Scientist: How does a binder grip a surface where acidic and basic side chains crowd together, with only scattered hydrophobic ones among them? That is the problem on this bacterial DUF3237 domain-containing protein, and the binder is a nanobody.

Target: MSESTRIRVTLRWVQILDNKEPFFKERGEFFFRARVRGDGAPQETRIPEEGTFEISDHPAWNKVTFDRVIFEGPVKDTLEIQIEGEEVDRTSANDALELYKRTFTGDPSAWLGEHSPHDEDEDPENLKDWRVCYRIERA

Starting nanobody: QVQLVESGGGLVQAGGSLRLSCAASGITVSESRMAWYRQDPGKQRALVARILFGDITYYDDSVKGRFTISRDNAKNTVHLQMNSLKPEDTAVYYCNARPDFETEEYWGQGTQVTVSS

Modelled complex:
């Protein structure tokens, strides 16, 4: 007998470390997409719903908080989270932020909480050009 | 197996037009970042045009207003309409794909465009 747990995943903030713009242009225009799969079809979210965010890679302004729910629904023993960002209207060949992808397996109660990168760590899973933070909670 | 097959290249007089096509299999163009790159001899491939989710497009400044990227989702095909061609547009043009939510990129074998004076 499979048992389902209902959870909510909220993308809390993103941080841009490299906005892909020329040296003298400190702001980029971004949109983000999330694809989250629990028990059933994936749920996809675009952030913002239309248009872009203008975001700097300057440390004082490079973090954008939007607390957007990117999944709410049943899970069994697997949750896959994928988050990507696109810079629109850029001048270089390298346009996409590195894909964030994480698969949780096992007991959903172990996945709950805030998931954020550790800036001090030399974790190979730290993305080079951006950071994402999300929260998993019971819904 | 992902395959990208370009067609529509050739020789054309300056001021003329060509329409490049990229037929894709093994990926879905409506769910992929699709692009056209060009390569001059001895140089790295350079982005010419890109089409993203929601048909958001990007063009290199040298081709804005002259080239249009589009896709035909029913035929799983991406096009580059090249108008007002200049001798400087002479290059091998490559179709490129990166499926949404994936890291792998795929390339076609290229098609030659030659623009004569």
């Amino acid at each position: 007998m499979s048992e389902s747990t209902r959870i909510r995943v909220t993308l809390r903030w993103v941080q841009i470390l490299d906005n892909k713009e020329p040296f003298f242009k400190e702001r980029g225009e971004f949109f983000f997409r999330a694809r989250v799969r629990g028990d059933g079809a994936p749920q996809e979210t675009r952030i913002p719903e239309e248009g872009t965010f203008e975001i700097s890679d300057h440390p004082a302004w490079n973090k954008v908080t939007f607390d957007r729910v990117i999944f709410e629904g049943p899970v069994k023993d697997t949750l896959e989270i994928q988050i990507e960002g696109e810079e629109v209207d850029r001048t270089s060949a390298n346009d996409a932020l590195e894909l964030y992808k994480r698969t949780f397996t096992g007991d959903p109660s172990a996945w709950l909480g805030e998931h954020s990168p550790h800036d001090e760590d030399e974790d190979p899973e730290n993305l080079k050009d951006w950071r994402v933070c999300y929260r998993i909670e019971r819904a | 197996q992902v395959q990208l097959v370009e067609s529509g290249g050739g020789l054309v007089q300056a001021g003329g037009s060509l329409r490049l096509s990229c037929a894709a299999s093994g990926i879905t163009v409506s769910e992929s970042r699709m692009a056209w790159y060009r390569q001059d001899p001895g140089k790295q491939r350079a982005l010419v045009a890109r089409i993203l989710f929601g048909d958001i497009t990007y063009y290199d400044d040298s081709v804005k207003g002259r080239f249009t990227i589009s896709r035909d989702n029913a035929k799983n095909t991406v096009h580059l309409q090249m108008n007002s061609l200049k001798p400087e547009d002479t290059a091998v043009y490559y179709c490129n794909a990166r499926p949404d939510f994936e890291t792998e990129e795929y390339w076609g074998q290229g098609t030659q465009v030659t623009v004569s004076s």

Colleague: The site spans strands rich in glutamate and arginine, along with nearby loops. Numbering runs sequentially along each chain, not by an antibody scheme, and both chains have an R33. All the structures and binding changes here come from computation, not experiment. Each mutant is compared with the reference, the best design so far.

Scientist: What does D100L do? In the nanobody's CDR3, D100 forms a salt bridge with target R33 but lies near the like charge of target E84.

Colleague: It is predicted to weaken binding sharply. No reliable pose emerges, so it is unclear whether the lost charge or leucine's fit is responsible.

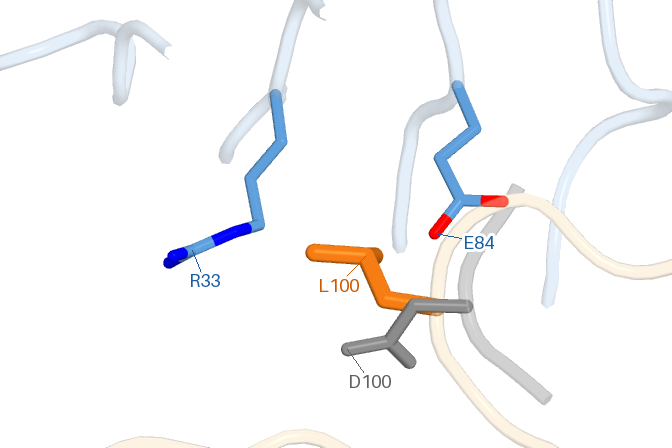
D100L near target R33 and E84, with the old side chain in gray, the new one in orange and target residues in blue. The close-ups each come from a single predicted structure, whose polar contacts are dashed; the text goes by what most predictions agree on, which may be fewer bonds.

Scientist: In CDR2, L52 rests against target E86. How does L52M fare?

Colleague: It ranks far worse. Methionine reaches target F31 and V88 as well as E86. Binder R33 gains a salt bridge to target D95 but loses the one to E84, and binder Y58 loses its packing on target R90. The longer side chain may disturb its neighbors more than it helps.

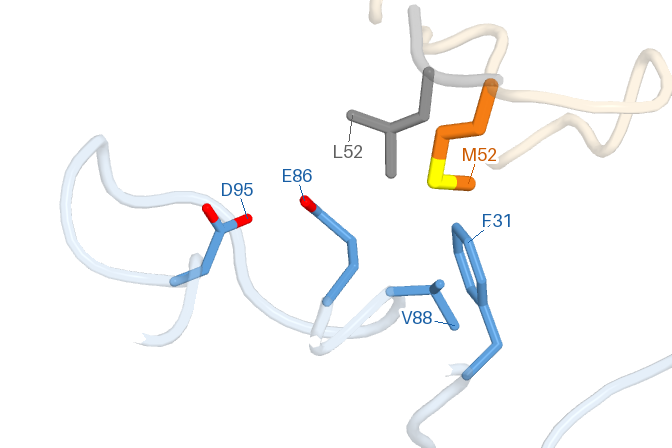
L52M with target F31, E86, V88 and D95.

Scientist: Next door, F53 lies against target R33. What about F53I?

Colleague: That is predicted to be deleterious. Isoleucine still touches the arginine, but a branched aliphatic group probably suits it less than a flat aromatic ring does.

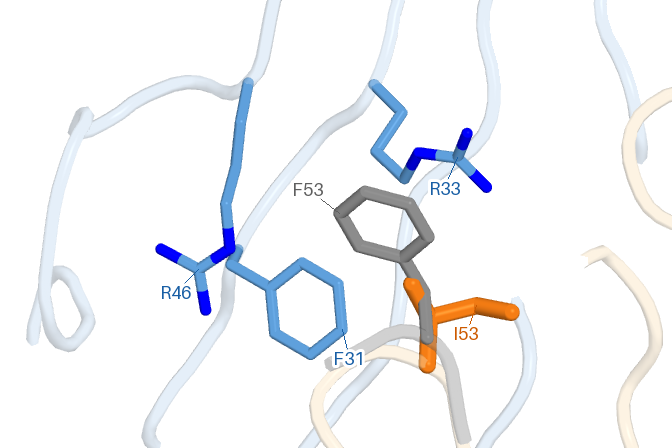
F53I beside target F31, R33 and R46.

Scientist: The binder's own R33, in CDR1, forms salt bridges with target E84 and E86. And R33F?

Colleague: It is predicted to diminish binding greatly, and the mutant cannot be placed with confidence. Phenylalanine presumably leaves those carboxylates without a positive partner.

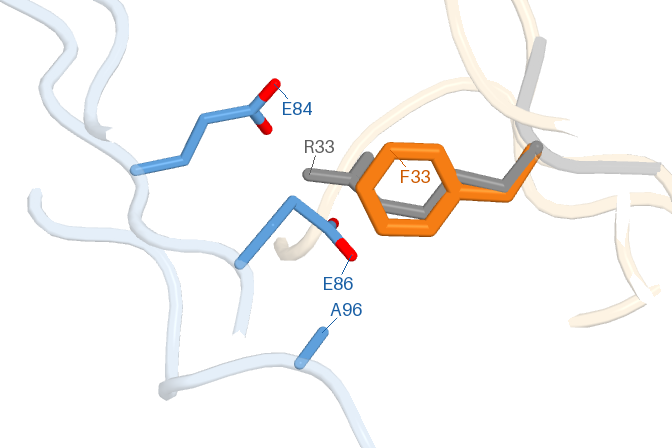
R33F laid onto the earlier design's pose, with target E84, E86 and A96.

Scientist: Suppose the ring against target R33 becomes leucine, F53L?

Colleague: The mutant ranks worse. Leucine keeps that contact, while binder R50 gains a salt bridge to target E86 and binder L52 picks up target F31 and V88. Those gains apparently fail to make up for the ring.

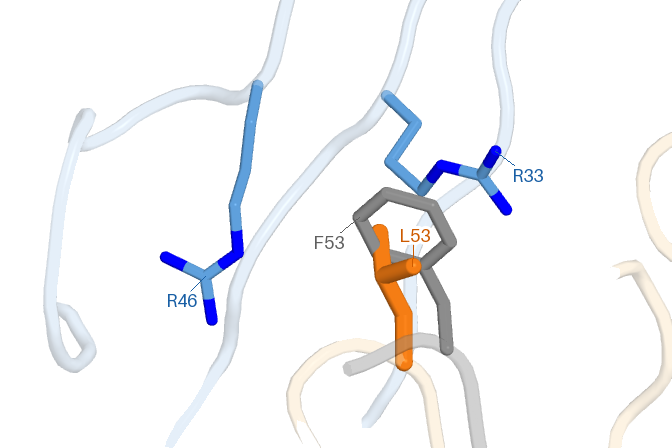
F53L next to target R33 and R46.

Scientist: E102 in CDR3 only grazes target L99. What happens with E102M?

Colleague: Binding is predicted to weaken substantially, with no dependable pose. So faint an original contact does not explain the loss.

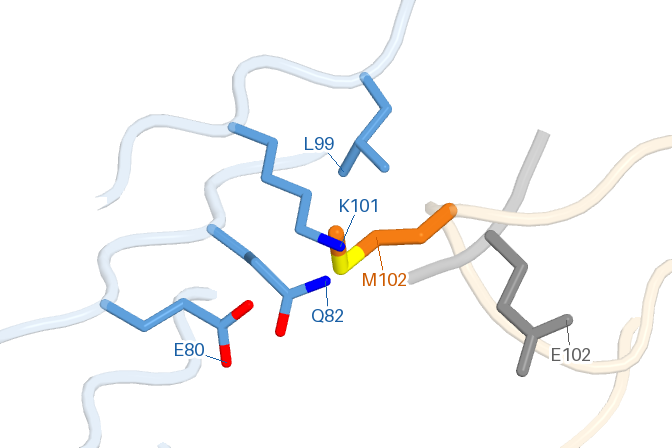
E102M overlaid on the earlier design's pose, near target E80, Q82, L99 and K101.

Scientist: And E102L, at that same light contact with target L99?

Colleague: It is predicted to be strongly deleterious, again without a trustworthy pose. Since both hydrophobic replacements fare badly, the glutamate may support the loop's shape or the overall charge balance.

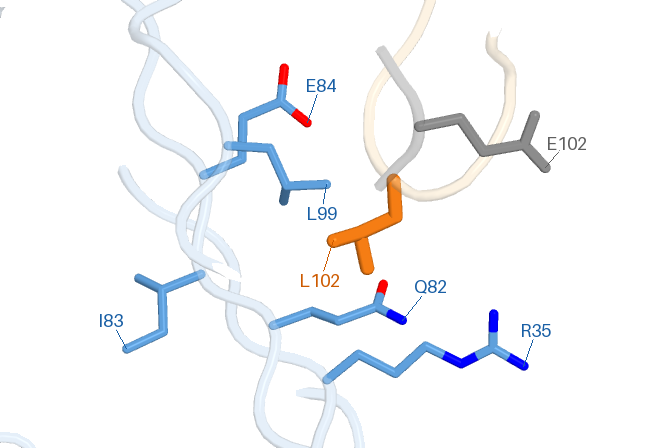
E102L with target R35, Q82, I83, E84 and L99.

Scientist: R98, also in CDR3, just brushes target E86 and A96. What of R98L?

Colleague: It ranks much worse, and its placement is uncertain. A positive charge near this acidic patch could matter even with little direct contact.

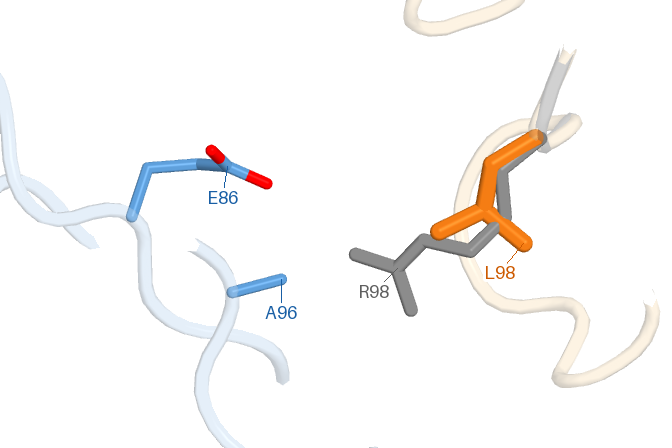
R98L set onto the earlier design's pose, beside target E86 and A96.

Scientist: Y58 in CDR2 packs against target D89 and R90 and hydrogen-bonds to the R90 backbone. How about Y58I?

Colleague: That is predicted to be neutral, so the reference stays. Isoleucine trades those contacts for packing on target V88, which suggests the tyrosine's interactions are replaceable.

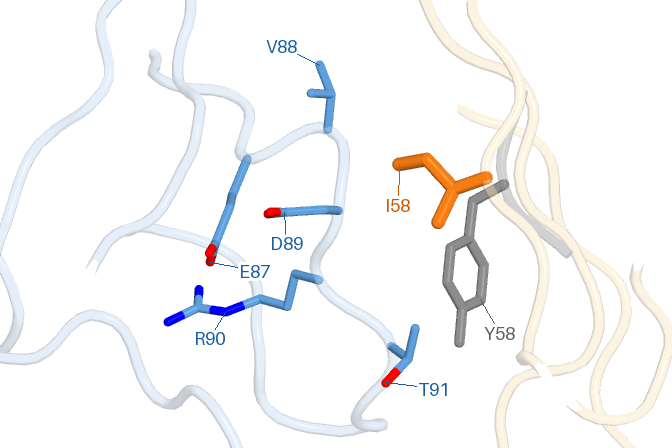
Y58I along the target stretch from E87 to T91.

Scientist: What if Y58D replaces the same tyrosine, against target D89 and R90?

Colleague: It is predicted to strengthen binding, and it becomes the reference. Aspartate touches target D89, and binder R50 gains a hydrogen bond to the backbone of target E87. An acid beside an acid is hardly an obvious match, so the benefit may be indirect, with the small carboxylate helping to position R50.

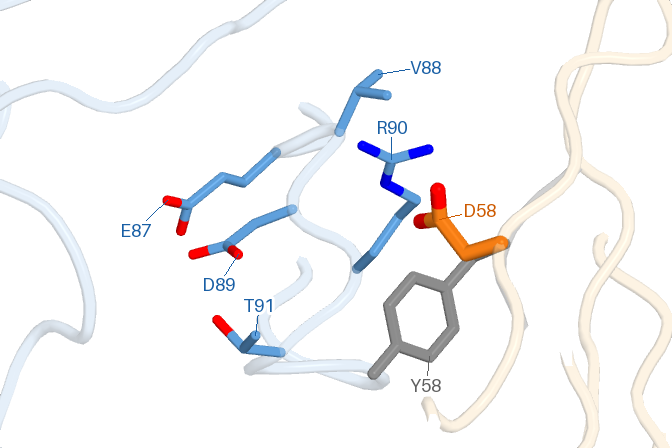
Y58D with target E87, V88, D89, R90 and T91.

Scientist: With Y58D in place, what does F101N do? This CDR3 ring lies across target R33, A34, R35, Q82 and E84, and the residue's backbone hydrogen-bonds to Q82 and E84.

Colleague: It is predicted to diminish binding severely, leaving no credible pose. Asparagine has the same backbone groups, but probably lacks the broad surface needed to seat them against the strands.

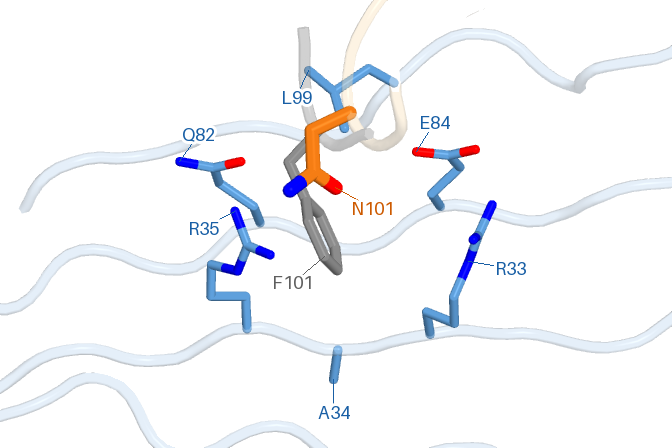
F101N among target R33, A34, R35, Q82, E84 and L99.

Scientist: Binder R50, in CDR2, now has that hydrogen bond to the target E87 backbone. What about R50A?

Colleague: The mutant ranks far below the reference and has no convincing pose. Alanine cannot reach the backbone, and the mutation likely also costs a useful charge beside an acidic loop.

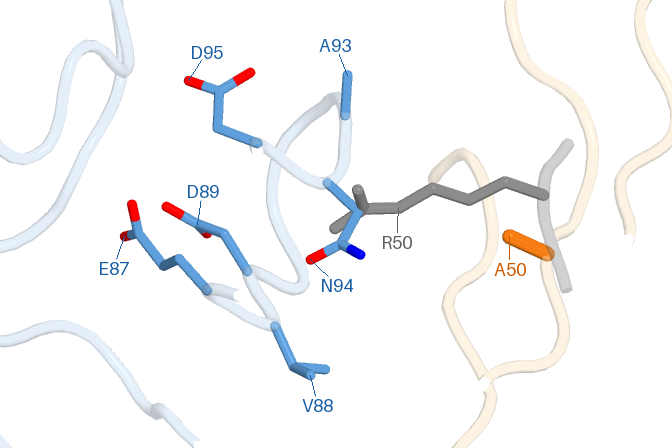
R50A near target E87, V88, D89 and D95.

Scientist: In this reference, L52 contacts target F31 and E86. How does L52H compare?

Colleague: It is predicted to be highly deleterious. Histidine keeps F31 and hydrogen-bonds to E86, but the pose shifts. Binder R98 gains a salt bridge to target E84, while R50 loses its bond to the target E87 backbone and binder T103 leaves target L99. As with methionine, changing leucine's shape seems to unsettle the surrounding contacts.

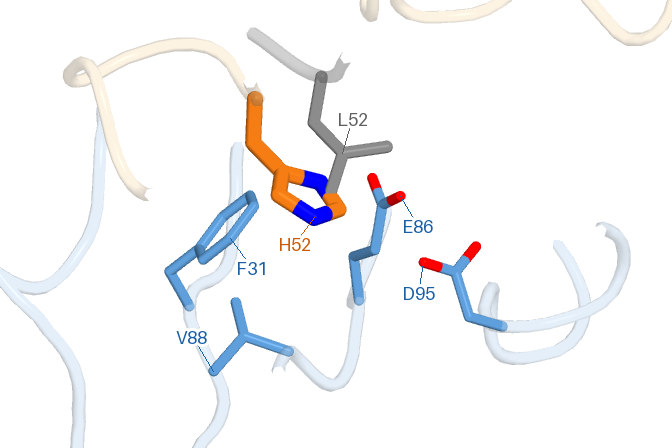
L52H beside target F31, E86, V88 and D95.

Scientist: And R50Y, in place of the arginine that bonds to the target E87 backbone?

Colleague: Binding is predicted to weaken greatly, and no pose is reliable. Tyrosine offers bulk and a hydrogen-bond donor, so arginine's charge or flexible reach is probably what counts.

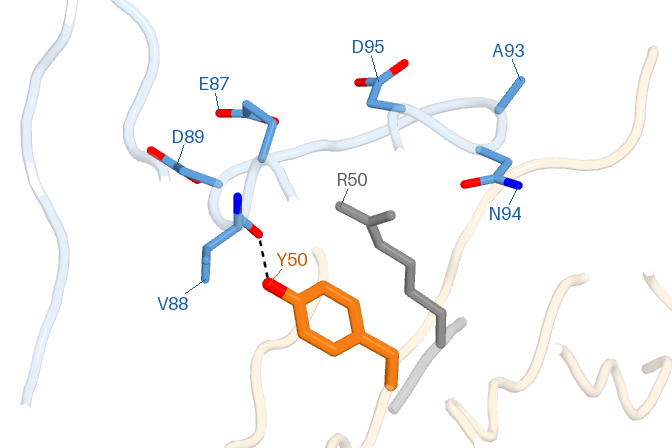
R50Y with target E87, V88, D89, A93, N94 and D95.

Scientist: F53 now sits against target F31, R33 and R46. What does F53W bring?

Colleague: It ranks far worse. Tryptophan touches the same residues, so the contacts alone do not explain it. Taken with isoleucine and leucine, it suggests that the spot prefers a ring of phenylalanine's size.

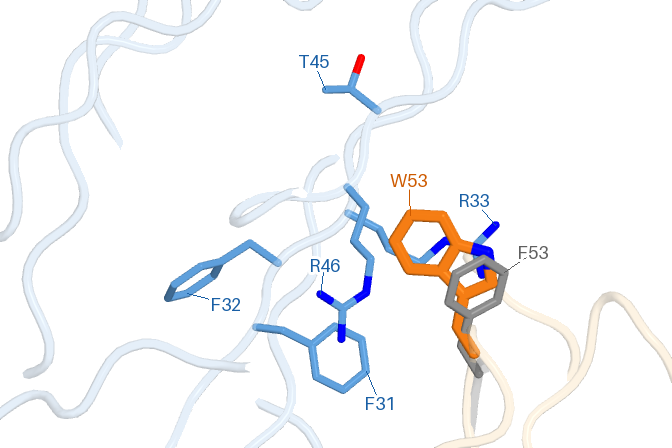
F53W among target F31, F32, R33, T45 and R46.

Scientist: D100 still pairs with target R33, close to target E84. What about reversing its charge with D100R?

Colleague: That is predicted to diminish binding markedly, without a well-defined pose. Arginine could pair with E84, but it may be repelled by target R33 and R35.

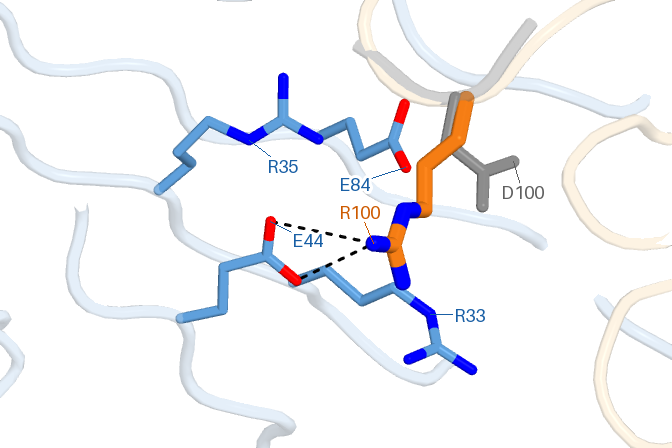
D100R near target R33, R35, E44 and E84.

Scientist: And D100F, at that position between target R33 and E84?

Colleague: It is predicted to boost binding, and it becomes the reference. The ring only skims target R33, R35, E84 and E86. The aspartate's salt bridge is gone, as is one that the previous reference had between binder R98 and target E86, so the contacts do not explain the gain. Perhaps a flat, uncharged ring suits these mixed charges and relieves repulsion from E84. Removing the charge is unlikely to be the whole story, because leucine fared so badly, although that was before Y58D.

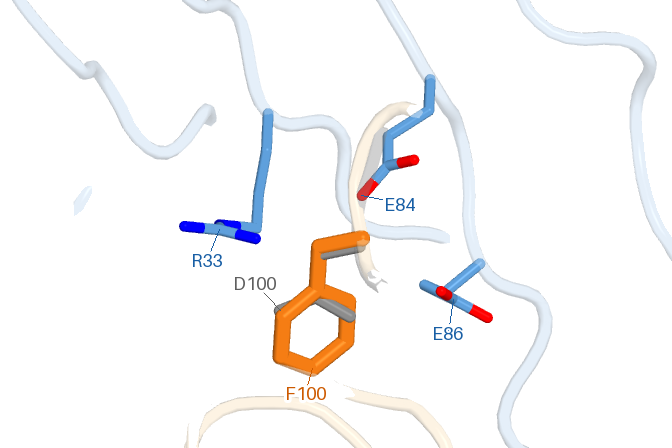
D100F with target R33, E84 and E86.

Scientist: Which design comes out best overall?

Colleague: Y58D+D100F, which ranks better than the start, with moderate confidence in its predicted interface. In that model, D58 rests on target V88, and R50 also forms a salt bridge with target D95.

Final nanobody: QVQLVESGGGLVQAGGSLRLSCAASGITVSESRMAWYRQDPGKQRALVARILFGDITDYDDSVKGRFTISRDNAKNTVHLQMNSLKPEDTAVYYCNARPFFETEEYWGQGTQVTVSS

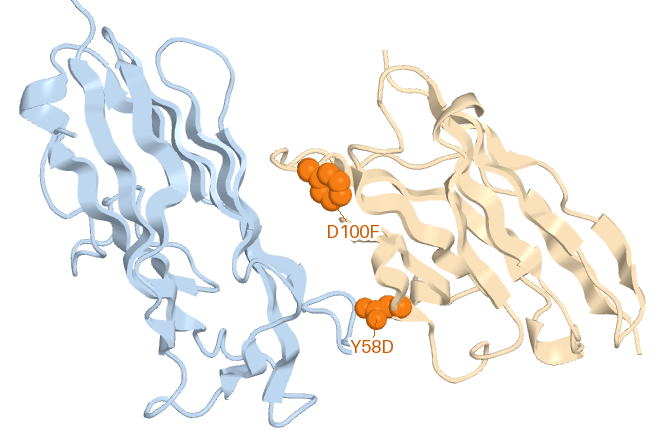
The whole final complex, with the target in pale blue, the binder in pale orange and the side chains changed by Y58D+D100F as orange spheres.

Scientist: So what does this target want from a binder?

Colleague: The predictions favor arginines facing its acidic patch, with binder R33 on target E84 and E86, and binder R50 on the E87 backbone and D95. They favor phenylalanines against its own arginines, with F101 across target R33, R35 and the neighboring strand, and F53 on target F31, R33 and R46. Binder I56 and T103 add packing on target F31, V88 and L99, though neither is varied here. Among the residues tried, aspartate does best at binder position 58, phenylalanine at 100 and leucine at 52.

The predictions argue against removing the binder's interface arginines, putting a small polar residue at 101, using an aliphatic or larger side chain at 53, or placing leucine or arginine at 100. They also disfavor hydrophobic replacements for R98 and E102, however lightly those touch the target. Extra contacts alone are a poor guide here, since mutants that gain a salt bridge or hydrogen bond can still rank worse.